Designing a minibinder for an EndoU domain-containing protein

A protein surface that mixes charged side chains, small polar groups, exposed backbone and nonpolar rings poses a matching problem: a binder must fit its shape and compensate each polar group for the water it displaces. The target here, an EndoU domain-containing protein from Enterobacterales, presents such a surface across several strands and loops.

Target sequence: MCIRKPGKTIYPSTWPANKIVNVVGDIATSPDTTWYAQTGTGGLYTKAGRPSRWVAWETRNNVRVRVVYEPANGKVITAFPDAGLVPPTLKPVK

Starting minibinder, 66 residues: MRAEILYVEENSLGNILVLARLKGQEYDMSVDKKGNYYIFSVAGPMPSDRERRALIDAYEEWARAQ

Backbone model:
């Protein structure tokens, strides 16, 4: 039995791991992805000099996925299904 | 349960962006001018209700001390 932790959203059980990776990679590289600045003001670094974090919510195969990305390092930090609304507090990058 | 506020920044919309740590996990938080909080885990499970309360309390304590 898979142990599910509170507060975590799970990908469909029908998705093998390589599908998850491919979906996340497509979101991260697509020119149509809308990124929001979660930290920083749209640049590569915050005022305090930390790498900025950008967040996107994009749908693939009927799953809305939240991707967290560090543009200074070209790295996806995490990605999870998240059907919630984009927080109105965030500013789109560009 | 006690969260640590790592950094706080105001964006151009006037909303507050916060990075916090609780039990070794980082959380991205934001708060609008009405006091609504939006909290996401950086790399891990979303916060429980208790963890959410701890994160908010830590930010508000931090803010009062400024």
């Amino acid at each position: 039995m898979c142990i599910r932790k509170p507060g975590k959203t799970i990908y469909p059980s029908t998705w093998p791991a390589n599908k998850i990776v491919n979906v996340v990679g497509d979101i991260a590289t697509s020119p149509d992805t809308t990124w929001y600045a979660q930290t920083g003001t749209g640049g590569l670094y915050t005022k305090a000099g930390r790498p900025s974090r950008w967040v996107a919510w994009e749908t693939r195969n009927n799953v809305r996925v939240r991707v967290v990305y560090e543009p200074a390092n070209g790295k996806v930090i995490t990605a999870f299904p998240d059907a919630g609304l984009v927080p109105p507090t965030l500013k789109p990058v560009k | 349960m006690r969260a640590e506020i790592l950094y706080v920044e105001e964006n151009s919309l006037g909303n507050i962006l916060v990075l916090a740590r609780l039990k070794g996990q980082e959380y991205d938080m934001s708060v609008d001018k009405k006091g609504n909080y939006y909290i996401f885990s950086v790399a891990g499970p979303m916060p429980s209700d208790r963890e959410r309360r701890a994160l908010i309390d830590a930010y508000e304590e931090w803010a009062r001390a400024q």

All structures and outcomes below are computed predictions, and none has been checked by experiment. Each variant is made from the best design so far and compared with it, and every change is in the binder.

(1) Problem: The starting design has no reliably modelled position on the target, so its contacts are unknown. What follows from D28R, which reverses the charge of Asp28 in strand 3? Solution: The variant ranks lower and is dropped. Its placement is also uncertain, so no contact explains the result.

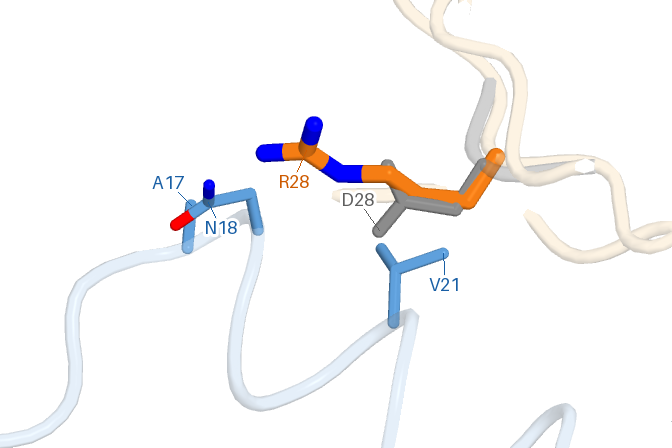
D28R is shown with the old side chain in gray, the new one in orange and target Ala17, Asn18 and Val21 in blue, with the old binder laid onto the new pose. In every panel, a dashed line is a polar contact in that particular model; the text counts only contacts that most of the models share.

(2) Problem: How does D28Q fare, replacing the same aspartate with a longer, neutral amide? Solution: It is a predicted loss, again without a dependable pose. Both replacements remove a negative charge, which may be what matters here. Asp28 stays.

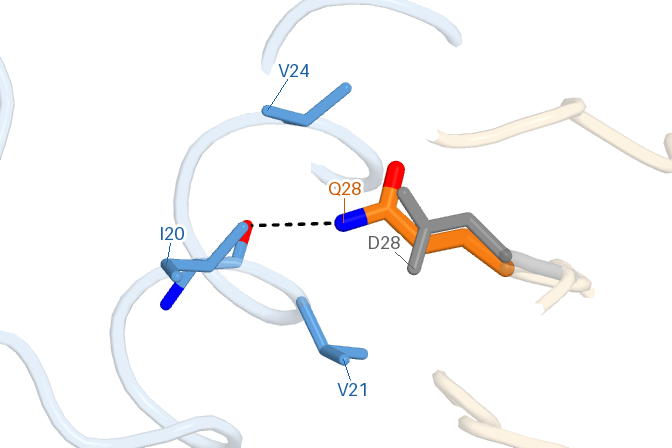
D28Q appears near target Ile20, Val21 and Val24, with the old binder laid onto the new pose.

(3) Problem: Glu26, also in strand 3, has no assigned partner. What happens when E26D keeps its charge but shortens it by one methylene? Solution: The change is expected to reduce affinity and is not kept. Reach may matter, though the complex is too uncertain to show it.

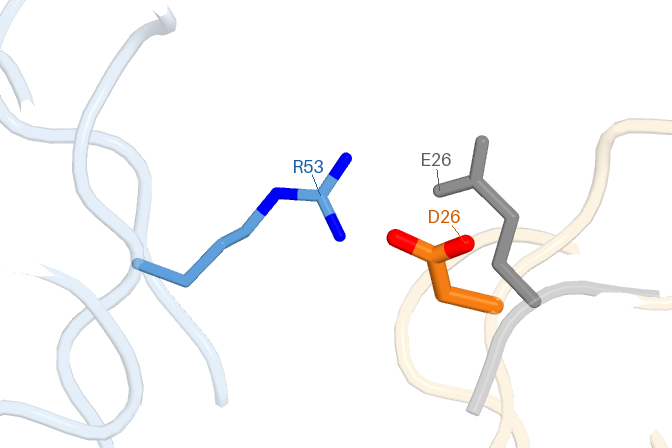
E26D is drawn with target Arg53.

(4) Problem: Gly44 lies in a binder loop, its contacts unknown. What does G44K do by adding a long, positive side chain? Solution: It is computed to be unfavorable, and glycine stays. The pose remains unresolved, so neither lost flexibility nor added charge can be singled out as the cause.

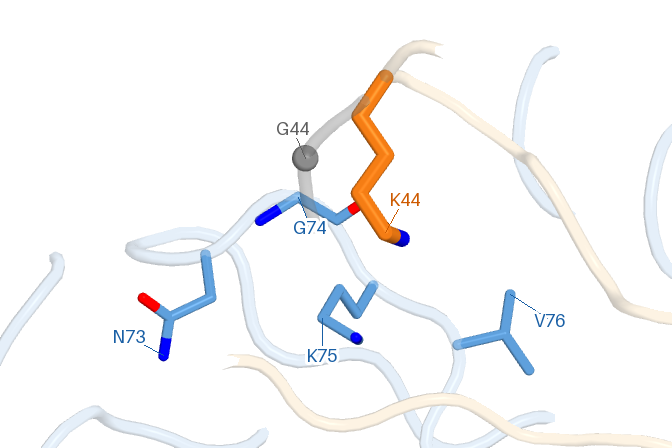
G44K appears near target Asn73, Gly74, Lys75 and Val76, with the old binder laid onto the new pose.

(5) Problem: Asn15 in strand 2 likewise has no known partner. How does N15L, trading its amide for a hydrocarbon of similar size, compare? Solution: The variant is inferior by the score and is set aside. There is no trustworthy interface from which to read a reason.

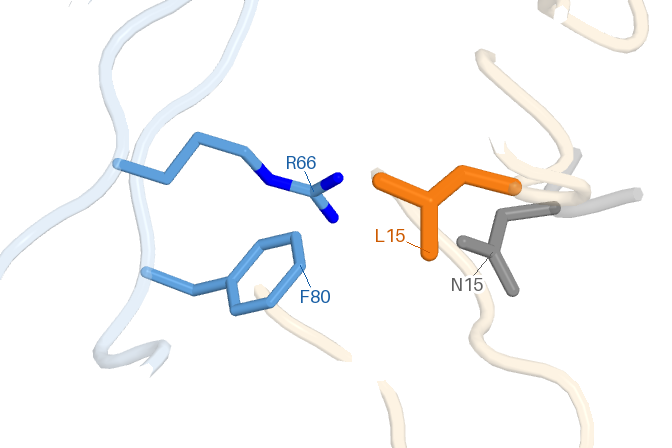
N15L appears near target Arg66 and Phe80, with the old binder laid onto the new pose.

(6) Problem: What is the effect of L17W, which puts a broad indole in place of Leu17, another strand 2 residue of unknown contacts? Solution: This is a predicted loss, so leucine stays. The binder still cannot be placed with confidence, leaving the cause open.

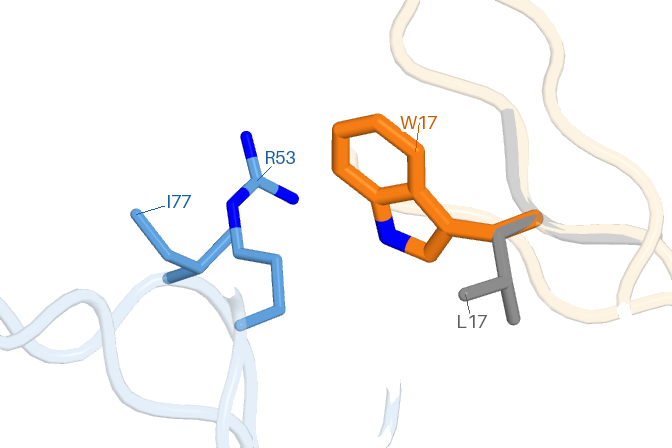
L17W appears near target Arg53 and Ile77, with the old binder laid onto the new pose.

(7) Problem: How does L17F fare, with a smaller aromatic ring replacing the same leucine? Solution: It ranks lower and is dropped. The two results suggest that this position prefers an aliphatic side chain to a ring, although neither variant has a reliable pose.

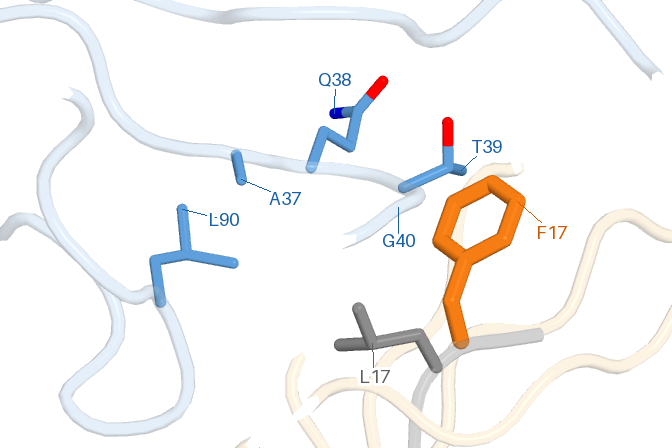
L17F is drawn with target Ala37, Gln38, Thr39, Gly40 and Leu90.

(8) Problem: Glu9 sits in strand 1, with no contacts established. What follows when E9L makes it nonpolar? Solution: The change is expected to reduce affinity, and Glu9 stays. The carboxylate may be useful, but the docking is too uncertain to say how.

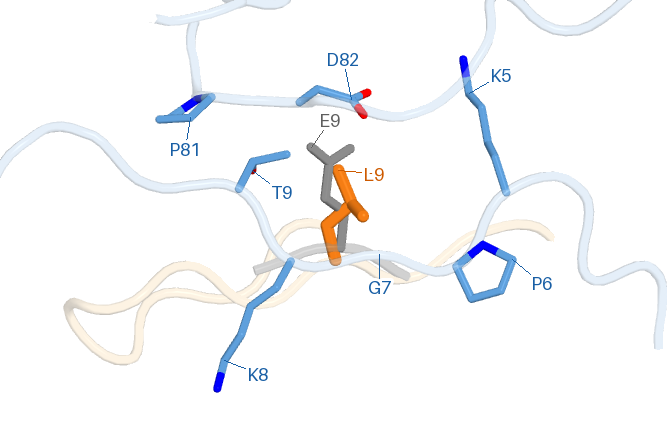
E9L appears near target Lys5 through Thr9, Pro81 and Asp82, with the old binder laid onto the new pose.

(9) Problem: Tyr7, also in strand 1, has no contacts established. What follows when Y7D replaces its ring with a short acid? Solution: The variant ranks far higher and becomes the best design so far. The binder now has a well-defined pose, in which Asp7 hydrogen-bonds to target Thr46 and forms a salt bridge with target Arg50. A carboxylate can engage a hydroxyl and a guanidinium together, which probably anchors this strand.

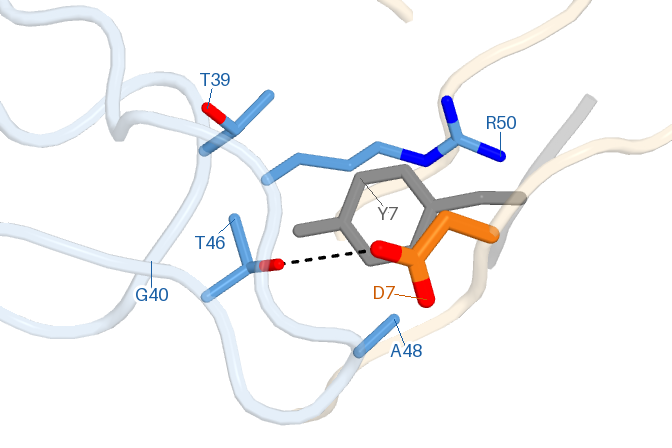
Y7D is drawn with target Thr39, Gly40, Thr46, Ala48 and Arg50.

(10) Problem: Binder Glu9 now hydrogen-bonds to the backbone of target Gly40 and Lys47 and rests against Thr46 and Lys47. What does E9H do? Solution: It brings a large predicted loss and is dropped. The pose becomes uncertain, plausibly because an imidazole cannot reproduce the way a carboxylate accepts backbone hydrogen bonds.

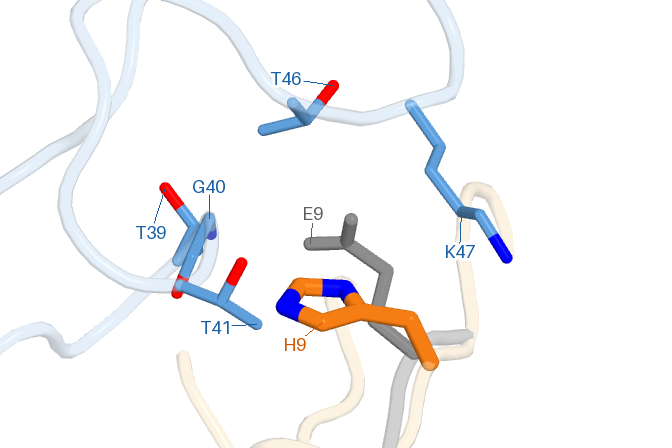
E9H appears near target Gly40, Thr46 and Lys47, with the variant laid onto the earlier pose.

(11) Problem: Binder Tyr38 in strand 4 lies against target Pro87, Pro88 and Thr89. How does Y38T, with a hydroxyl but no ring, compare? Solution: It is far inferior by the score, and tyrosine stays. The binder no longer has a reliable placement. Aromatic faces pair well with proline rings, and threonine is probably too small to cover this stretch.

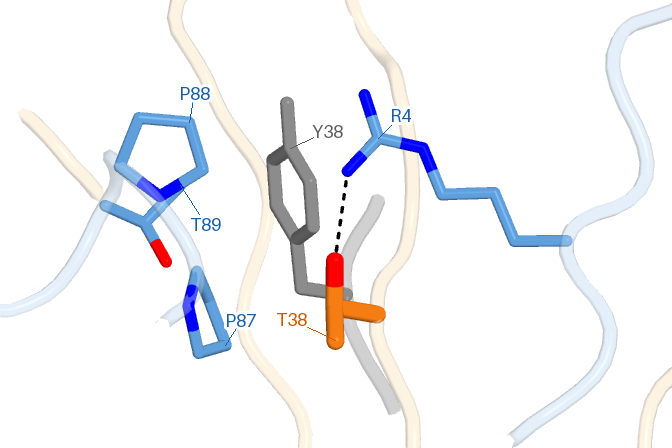
Y38T is drawn with target Arg4, Pro87, Pro88 and Thr89.

(12) Problem: Binder Asn15 touches target Thr89 and hydrogen-bonds to its backbone. What is the effect of N15M? Solution: It is computed to be unfavorable and is not kept. Methionine still touches Thr89 but loses the hydrogen bond. Together with N15L, this suggests that nonpolar contact cannot substitute for the amide.

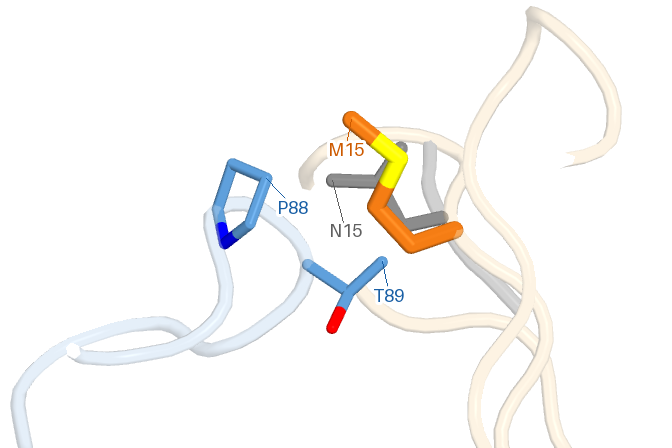
N15M is drawn with target Pro88 and Thr89.

(13) Problem: Ser12, in a binder loop, hydrogen-bonds to target Lys91. What happens with S12D? Solution: The change is expected to enhance affinity and is carried forward alongside Y7D. Asp12 lies against Lys91 and forms a salt bridge with it, while binder Asp7 gains packing against target Arg50. Giving the lysine an oppositely charged partner is a likely reason.

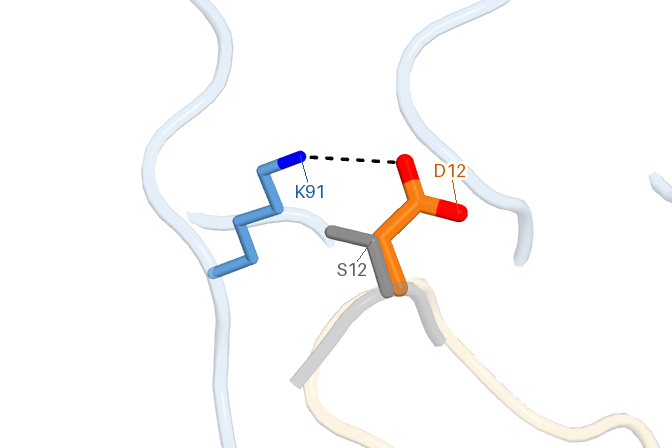
S12D is drawn with target Lys91.

(14) Problem: In the Y7D+S12D model, binder Glu9 rests against target Gly40. How does E9Q fare, keeping the shape without the charge? Solution: It ranks far lower, and Glu9 stays. Gln9 touches target Thr46 and Lys47 and hydrogen-bonds to the Lys47 backbone. Binder Asp7 gains a hydrogen bond to Thr46 but loses its salt bridge with target Arg50, and binder Glu26 gains one with target Arg53. These mixed shifts do not explain so large a drop. Leucine, histidine and glutamine all remove the negative charge, so that charge probably matters near Lys47.

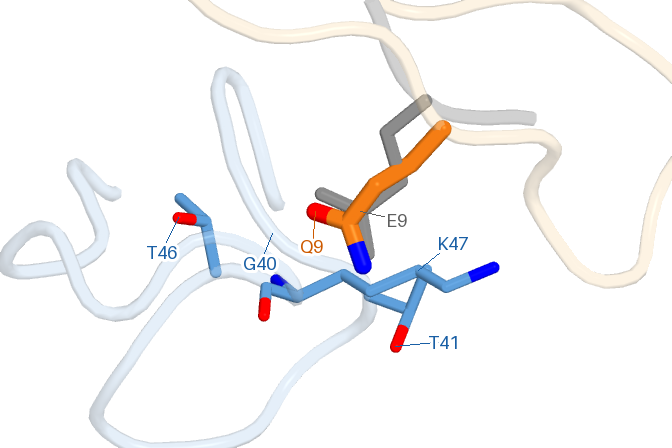
E9Q is drawn with target Gly40, Thr41, Thr46 and Lys47.

(15) Problem: Binder Leu19 in strand 2 contacts target Arg50. What does L19I do by moving the branch point nearer the backbone? Solution: It gives a predicted gain and is kept. Ile19 meets target Thr39 instead. Binder Asp7 gains a hydrogen bond to target Thr46, Glu9 a contact with target Lys47, and Glu26 a salt bridge with target Arg53. Beta-branched residues suit strands, and this one may seat the sheet so that its acids better reach their partners.

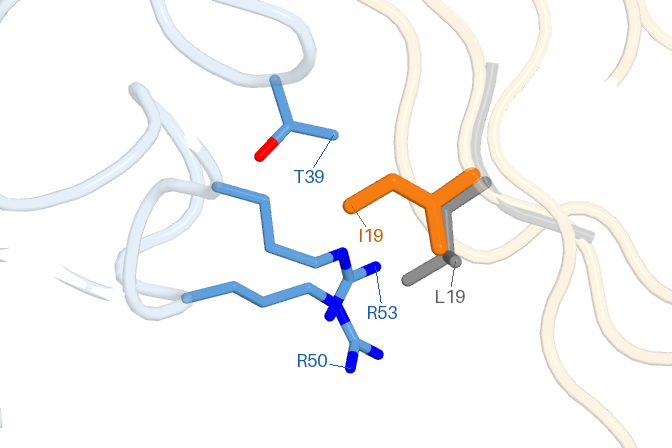
L19I is drawn with target Thr39, Arg50 and Arg53.

(16) Problem: Leu13, in a binder loop, leans on target Lys91. What follows when L13A trims it to a methyl group? Solution: The ranking is essentially unchanged, and the best design so far keeps leucine. Ala13 still touches Lys91, suggesting that bulk matters little here. The model loses binder Asp12's salt bridge with Lys91 and binder Leu17's contact with target Thr39, so a lost contact need not lower the rank.

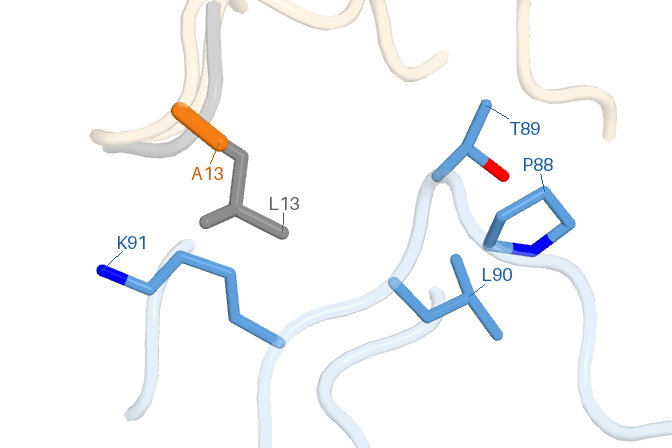
L13A is drawn with target Pro88, Thr89, Leu90 and Lys91.

(17) Problem: Binder Asn11 in strand 1 hydrogen-bonds to the backbone of target Thr89. How does N11M compare? Solution: It is computed to be strongly unfavorable and is dropped. No dependable pose remains. Methionine cannot replace the amide's hydrogen bond, which probably helps align the binder with this target loop.

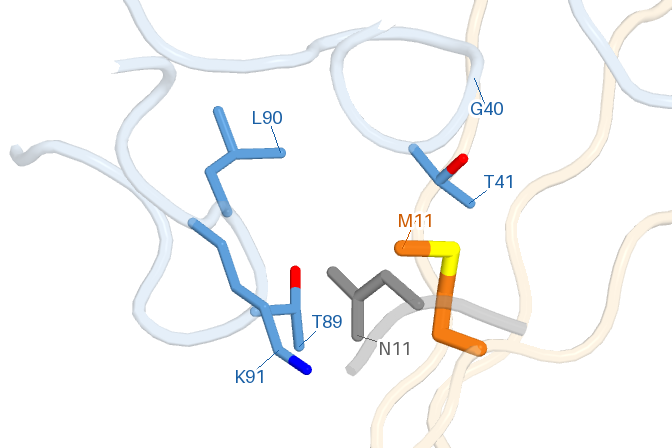
N11M is drawn with target Gly40, Thr41, Thr89, Leu90 and Lys91.

The best design overall is Y7D+S12D+L19I, which ranks far above the start and has a confidently predicted interface.

Its sequence: MRAEILDVEENDLGNILVIARLKGQEYDMSVDKKGNYYIFSVAGPMPSDRERRALIDAYEEWARAQ

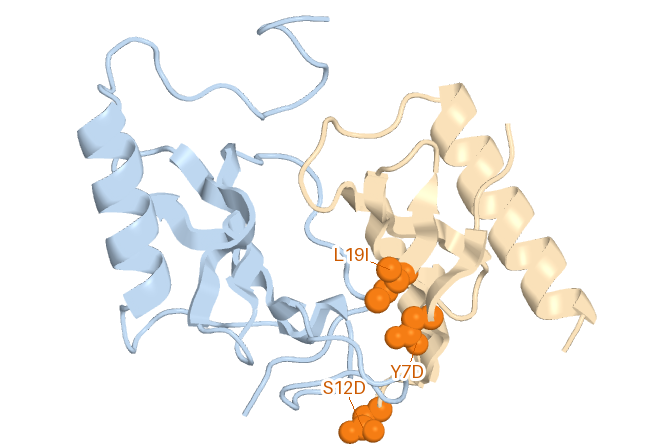
The final complex is shown with the target in pale blue, the binder in pale orange and the side chains of Y7D+S12D+L19I as orange spheres.

The predictions favor acidic binder residues facing this target's basic ones: Asp7 at Thr46 and Arg50, Glu9 at Lys47 and its backbone, Asp12 at Lys91, and Glu26 and Asp28 at Arg53. They also favor small hydrogen-bonding groups around target Thr89, where binder Asn11 and Asn15 engage the backbone and Ser30, never varied, adds another hydrogen bond.

For packing, the models favor aliphatic Leu17 and Ile19 against target Thr39, and aromatic Tyr38 over target Pro87 and Pro88. Binder Phe40 covers target Trp57, Arg66 and Pro87, though no variant tests it, while position 13 tolerates alanine. The changes to avoid, by these predictions, are a return to tyrosine at binder position 7, removing the charge at 9 or 28, shortening the acid at 26, nonpolar replacements at 11 or 15, aromatic rings at 17, loss of the ring at 38, and lysine at 44.